# Shaping a nanobody against an Azospirillum SH3 domain-containing protein

A phenylalanine sits in a loop near the end of our target, an SH3 domain-containing protein from Azospirillum. Its ring stands out in a site made largely of aliphatic and charged side chains.

The target sequence is: MSVVSAPALAFDCPVGRGAEIYDGTRGAKLYAEPRDGASVVTKIDPVAAVAVLETKKDCRLPKGWLRADHKDKSGYVKETDLRPRVRFGMPE

The starting nanobody is: QVQLVESGGGLVQAGGSLRLSCAASGFTYPIYFMAWYRQAPGKEREWVAAIMVRGGETKYADSVKGRFTISRDNAKNTVYLQMNSLKPEDTAVYYCYVVSYLEYWGQGTQVTVSA

Structure prediction before any mutation:
């Protein structure tokens, strides 16, 4: 269990039920916090999915940042680092 | 190695019901998205229903809303499609579709609805 009083955690963003599937662009990274200069959790594999998670109302992500899972890691990704995975995608 | 095993297809009269299953195994990474697509003879493959594994949100194509229900067994990587009030235009090969590390397709199961 991670610490509660958001001490070493710079940002806590609770997630809802939904997710949308994207691809990462070249050089995309999954960050520990939604800010420039944050620690990199992992590089995004260009052939693997990035699941952008629906967030709950009390999650206040900075503009341009998304809560995401990539493989078995959780973190944050820049919106501009993604492109839609559209091959047999579900209509919105 | 990844496997998707579809079952439950068959021949049914209009107004009848069928339940399709797709058992997913061999996945090393989380499954994010499970869906059913179908392809009728001479037509392109079309999306039918989807379920987001996290949170369980479901979505349906307009042509099947109110008649089909997608669901998932939380203890397994198995997705179901309950098809009620079947119509001849539902006749198609139904494919399981899963997104995880990559996207994966099942072999398809034939559903035939006779008038």

None of these binders has been made or tested; structures and outcomes alike are computed. Numbering runs sequentially along each chain rather than following an antibody scheme.

At the start, the binder's framework residues Y37 and W105 meet that phenylalanine, target F88. Among the binding loops, CDR1 lies against target K71 and M90, CDR2 reaches target A19 and L53, and CDR3 meets the target stretch from D45 to A49. Each trial makes substitutions in the running best, the binder with the best predicted binding so far.

1. Would K59R+V99A be expected to raise or lower binding? Binder K59 in CDR2 grazes target M90, while V99 in CDR3 brushes target I21, A49 and R85. Lower it, most likely, so the starting design stays. The variant has no reliable placement on the target, and such light original contacts do not readily explain the loss.

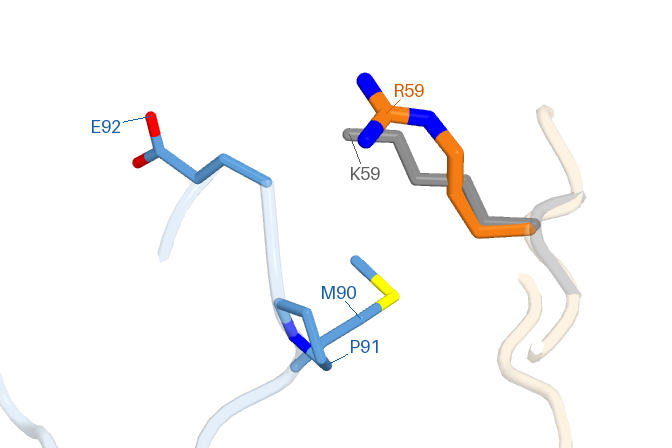
K59R is overlaid on the earlier pose near target M90, P91 and E92, with the old side chain gray, the new one orange and target residues blue. Dashes in these pictures mark polar contacts in a single prediction; the description keeps to bonds found in a majority of the models.

2. Does Y32H+Y101L make the binder less effective? In CDR1, Y32 rests on target I21, A49, A51 and D69 and hydrogen-bonds to the K71 backbone. In CDR3, Y101 hydrogen-bonds to target D45 and lies against A48 and K71. Yes, it is predicted to be less effective, and it is dropped. No clear binding arrangement emerges, and losing either tyrosine's contacts could be responsible.

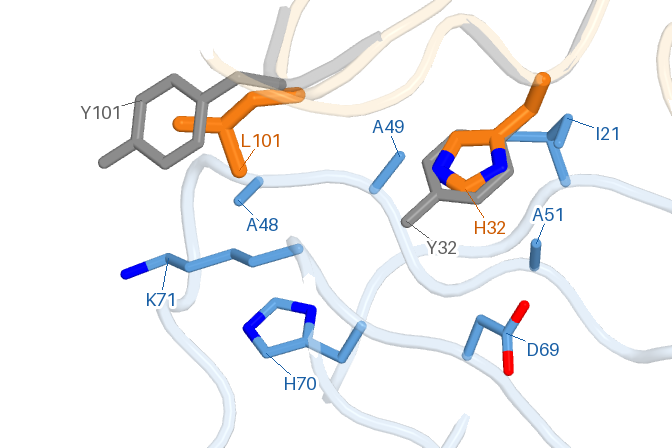
Y32H+Y101L is overlaid on the earlier pose near target I21, A49, D69 and K71.

3. Does P30S+M52W improve on the running best? Binder P30 in CDR1 touches target K71, and M52 in CDR2 touches target A19. Yes, predicted binding improves, and both substitutions carry forward. S30 hydrogen-bonds to target D72 through both side chain and backbone, while W52 bonds to the target's A19 backbone and leans on M90. Binder E103 gains a salt bridge with target R85, though binder Y32 loses its bond to target K71. Serine and tryptophan supply hydrogen-bond donors that the old residues lack, so either may help.

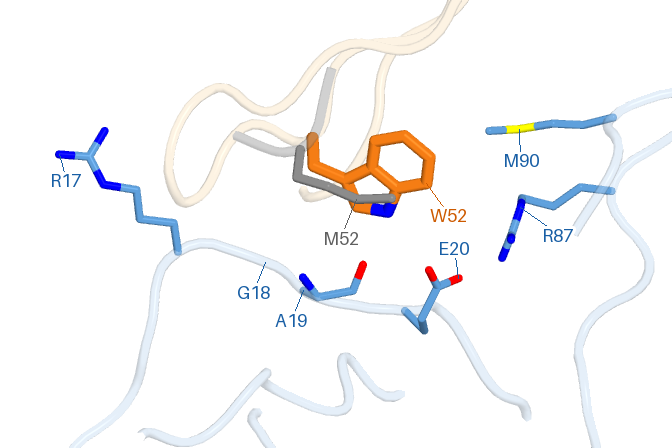
M52W is shown with target A19, E20, R87 and M90.

4. Is Y29E expected to strengthen or weaken binding? Binder Y29 in CDR1 lies against target K71 and D72. Weaken it greatly, the prediction says, so Y29 stays. The variant cannot be placed with confidence. Glutamate might seem a good partner for the lysine, but it probably sacrifices the ring's broad packing surface and brings negative charge near the aspartate.

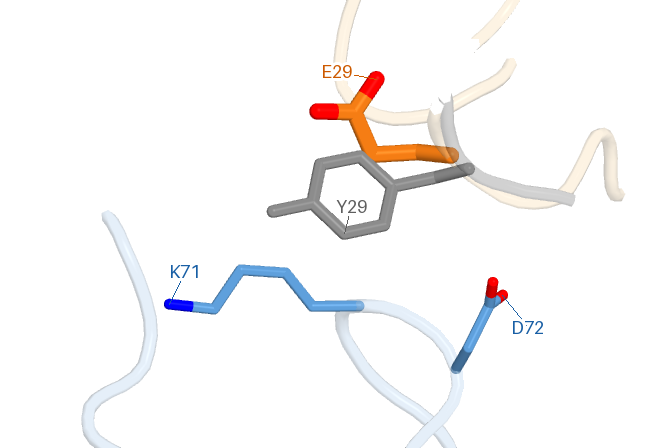
Y29E is overlaid on the earlier pose beside target K71 and D72.

5. Does W52M+Y101L leave the binder less effective? Binder W52 contacts target A19 and M90, and binder Y101 contacts target D45, A48, A49 and K71. Yes, far less effective in the prediction, and the pair is discarded. The new contacts are uncertain. Both substitutions remove an aromatic ring and a side-chain hydrogen bond, so the cost may come from either loop.

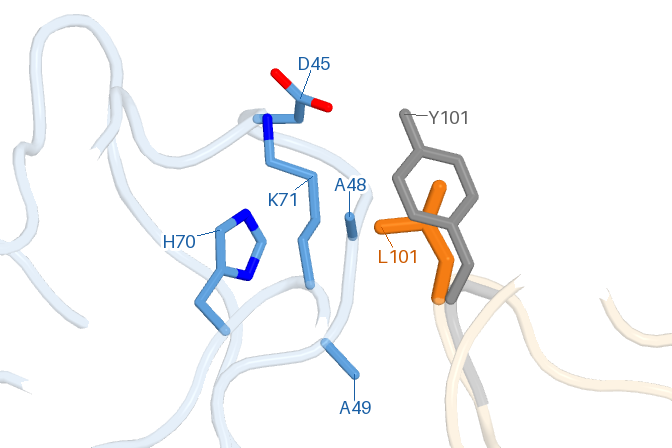
Y101L is overlaid on the earlier pose near target D45, A48 and K71.

6. Is Y101K predicted to bind better than the running best? Binder Y101 lies against target D45, A48 and K71, bonding to D45 and, backbone to backbone, to A49. No, predicted binding declines sharply, with no dependable pose, and the tyrosine stays. Lysine could in principle pair with target D45, but its flexible chain is probably a poor substitute for the ring, and target K71 may repel it.

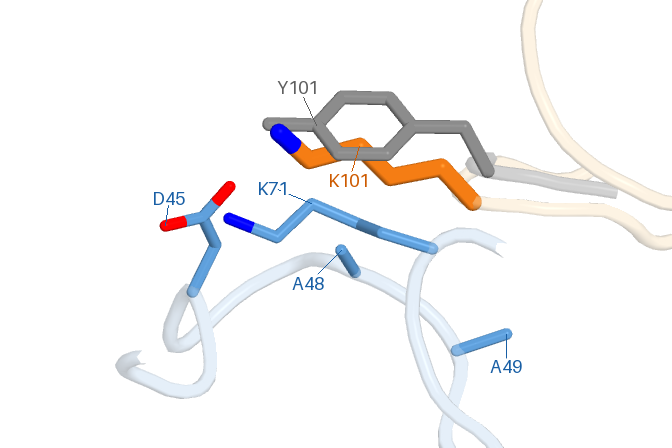
Y101K is overlaid on the earlier pose near target D45, A48, A49 and K71.

7. Would Y29L+S100N be expected to raise or lower binding? Binder Y29 rests on target K71 and D72, whereas S100 in CDR3 only skims target A49. Lower it a great deal, most likely, so neither is kept. The modelled complex is too uncertain to interpret. A need for the ring at position 29 would fit trial 4 too, but the asparagine may also contribute.

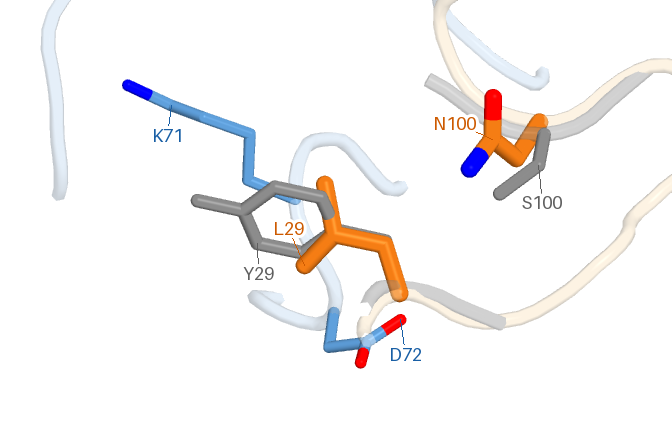
Y29L+S100N is overlaid on the earlier pose with target K71 and D72.

8. Does S30R+V99S weaken the binder? Binder S30 hydrogen-bonds to target D72, and V99 now sits against target I21. Yes, computed binding is much weaker, and the running best stands. With no trustworthy pose, the reasons are tentative: arginine may be too long to reproduce serine's close bond, while serine at 99 puts a polar group against a hydrophobic residue.

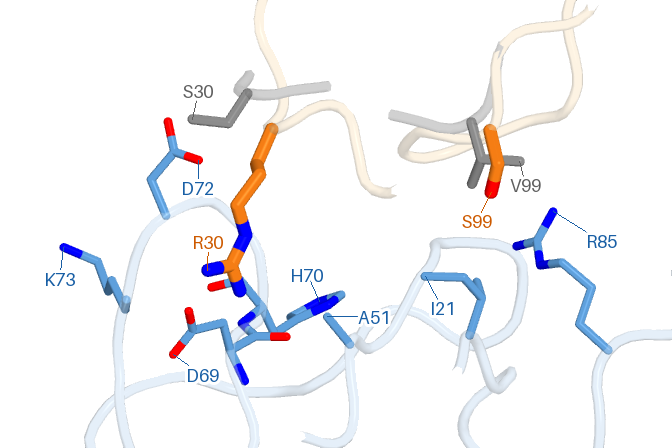
S30R+V99S is overlaid on the earlier pose near target I21, D72 and R85.

9. Is modelled binding improved by W52Y+R54G? In CDR2, W52 bonds to the target's A19 backbone and touches M90, while R54 lies along target V15 and L53 and bonds to the G16 backbone. No, predicted binding falls steeply, and the pair is set aside. No convincing placement appears. Tyrosine may miss tryptophan's bonding geometry, and glycine removes arginine's side chain entirely.

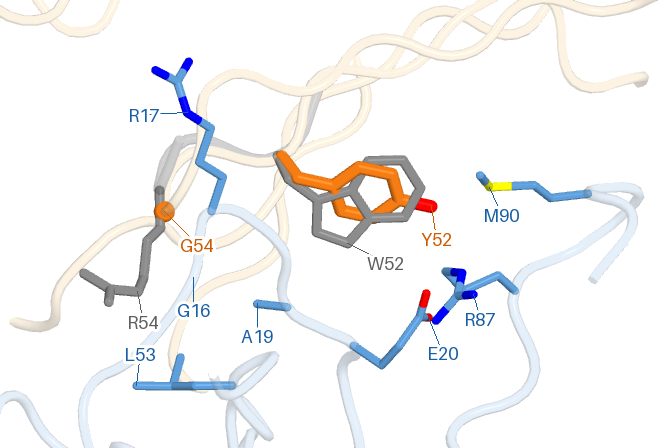
W52Y+R54G is overlaid on the earlier pose near target G16, A19, L53 and M90.

10. With S30 and W52 in place, is Y32H+Y101L predicted to raise or lower binding? Binder Y32 now rests on target A51 alone, while Y101 keeps its contacts around target D45. Lower it, most likely by a wide margin, so both tyrosines stay. The binding arrangement is again unresolved. Every variant lacking Y101 has fared poorly, which suggests it matters, although the leucine's own effect is not isolated.

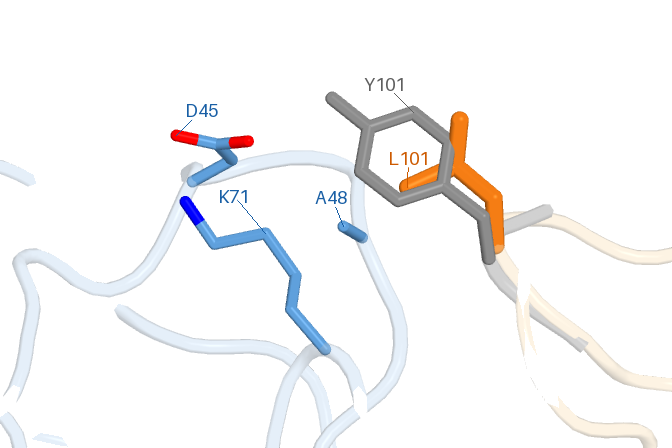
Y101L is overlaid on the earlier pose beside target D45, A48 and K71.

11. Does S30T+F33L make the binder less effective? Both positions lie in CDR1, where S30 bonds to target D72 and F33 leans on target M90. Yes, it is predicted to be far less effective, and it is dropped. Its contacts cannot be read reliably. Threonine's extra methyl might disturb the hydrogen bonds, or leucine might fit the methionine less well.

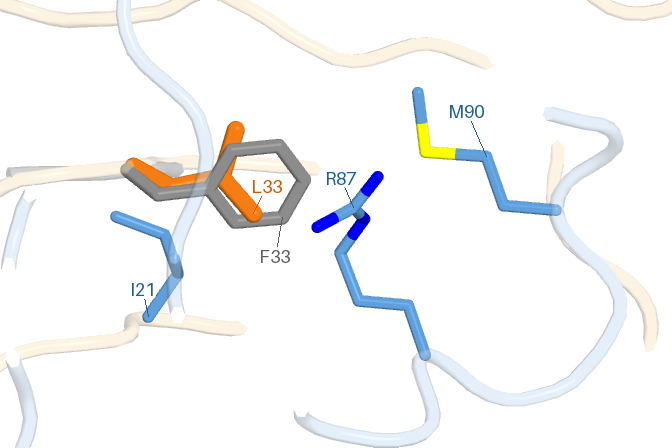
F33L is overlaid on the earlier pose near target I21, R87 and M90.

12. Does F33W+V99M improve on the running best? Binder F33 contacts target M90, and binder V99 contacts target I21. No, modelled binding declines heavily, and neither substitution survives. The variant lacks a well-defined pose. Both side chains remain hydrophobic but grow, so crowding at one or both positions is a plausible cause.

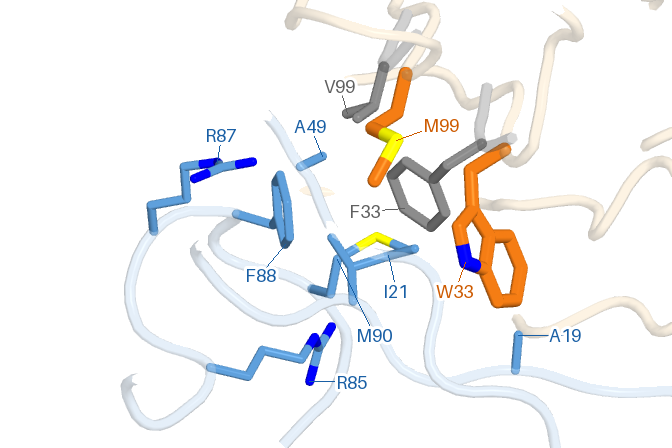
F33W+V99M is shown with target I21, A49, F88 and M90.

13. Would R54G alone be expected to raise or lower binding? Binder R54 touches target V15 and L53 and bonds to the G16 backbone. Lower it substantially, most likely, so arginine stays. No credible placement emerges, perhaps because glycine both removes those contacts and loosens the loop. This substitution could account for trial 9 by itself, leaving the effect of W52Y unknown.

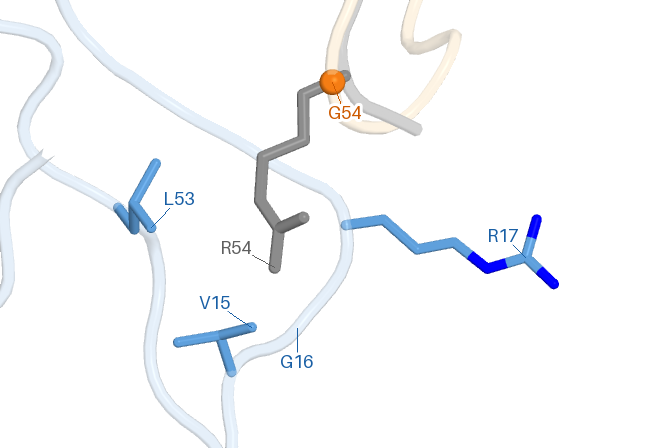
R54G is overlaid on the earlier pose near target V15, G16 and L53.

14. Does Y32N+E57R render the binder less effective? Binder Y32 rests on target A51, while E57 in CDR2 has no lasting target contact. No, it is predicted to be far more effective, and both substitutions carry forward. N32 only grazes target A51 and D69, and R57 has no steady partner, but the binder shifts. Its F33 now meets target I21 and A51, and its W52 bonds to the backbone of target V52 instead of A19. Binder Y37 and R54 lose their bonds to the target backbone at F88 and G16. A smaller residue at 32 may permit a better seating, or the charge reversal at 57 may suit the target's acidic residues; the two effects cannot be separated.

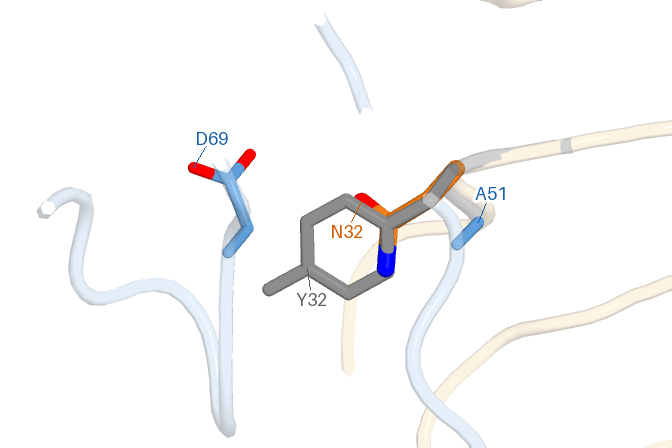
Y32N is shown near target A51 and D69, with the old binder overlaid on the new pose.

15. Is F33V predicted to bind better than the running best? In the shifted pose, binder F33 lies against target I21 and A51. Yes, predicted binding improves, and valine is kept. Binder V33 and A35 now meet target F88, and binder N32 and W52 gain contact with target L53, although binder V99 loses target A49 and A51. The compact valine probably lets the target's ring settle against the binder. Size may not be the whole story, since the F33L variant fares poorly, albeit with a second substitution and before the shift.

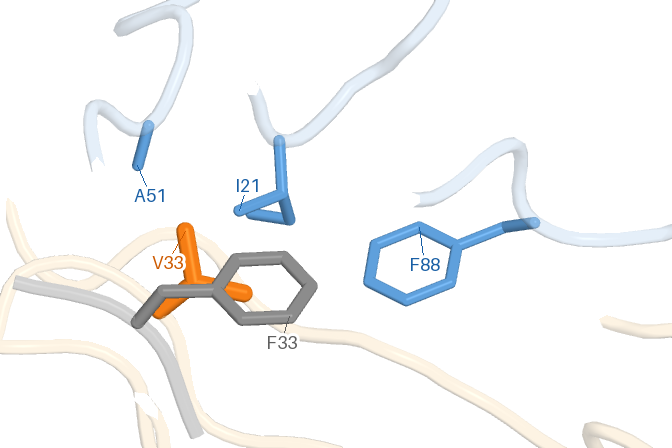
F33V is shown with target I21, A51 and F88.

16. Is A50I+R54Y expected to raise or lower binding? Binder A50 in CDR2 touches target F88. Binder R54 now forms a salt bridge with target D69 and a hydrogen bond with S74, despite the like charge of nearby target R67. Lower it severely, most likely, and the pair is discarded. Its position on the target is uncertain. Isoleucine may crowd the phenylalanine, and tyrosine cannot preserve the salt bridge.

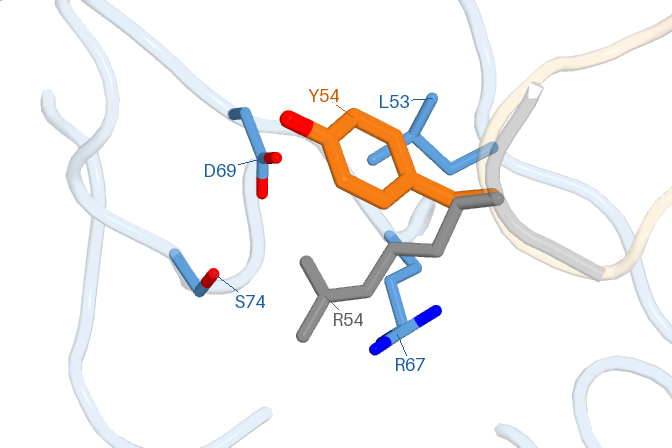
R54Y is overlaid on the earlier pose near target R67, D69 and S74.

17. Does N32Y+R57Q make the binder less effective? Binder N32 touches target L53, and R57 now lies against target E54. Yes, far less effective by prediction, so N32 and R57 remain. The pose moves again: Y32 meets target I21 and A51, and Q57 merely brushes target R17 and G18. Binder W52 loses target E20, L53 and the V52 backbone bond. Tyrosine's bulk may oppose the seating reached in trial 14, but once more position 57 changes alongside it.

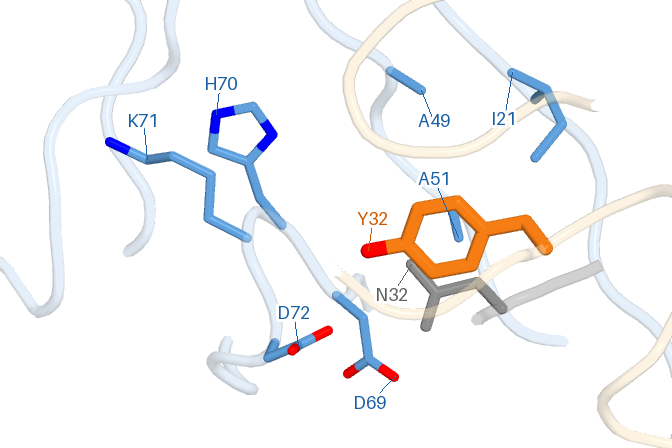
N32Y is shown with target I21, A51, D69 and K71.

The overall best is the design from trial 15, carrying P30S+Y32N+F33V+M52W+E57R. It is predicted to bind far better than the start, and its interface is modelled with confidence.

Its sequence is: QVQLVESGGGLVQAGGSLRLSCAASGFTYSINVMAWYRQAPGKEREWVAAIWVRGGRTKYADSVKGRFTISRDNAKNTVYLQMNSLKPEDTAVYYCYVVSYLEYWGQGTQVTVSA

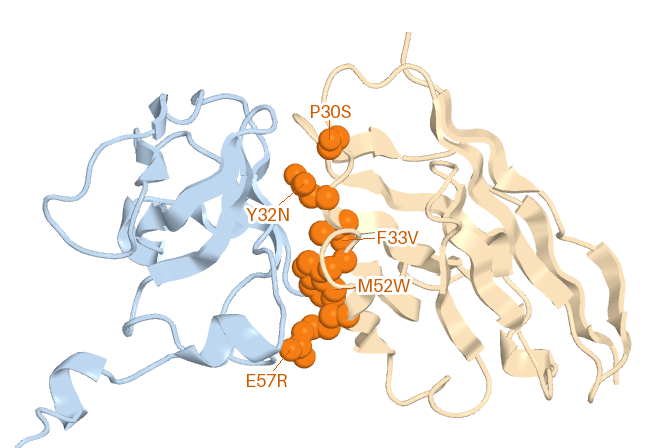
The final complex shows the target in pale blue and the binder in pale orange, with side chains that differ from the start as orange spheres.

So what does this target want? The predictions favor a hydrophobic cradle for target F88, combining the binder's small V33, A35 and A50 with its aromatic Y37, W47, W52 and Y97. W52 also spans target E20, L53 and E54 and bonds to the V52 backbone. Elsewhere, they favor tyrosines at binder 29 and 101 against target K71, with Y101 bonding to target D45, a serine at binder 30 for target D72, and a valine at binder 99 for target I21.

The favored design also matches charges, pairing binder R54 with target D69, binder K59 with target E20, and binder E103 with target R85. Its N32 and R57 are supported as a pair. The clearest things to avoid are glutamate at 29, lysine at 101 and glycine at 54, each predicted to be very costly alone, before the pose shifts. Paired substitutions suggest, less directly, avoiding extra bulk at binder positions 30, 32, 33 and 50.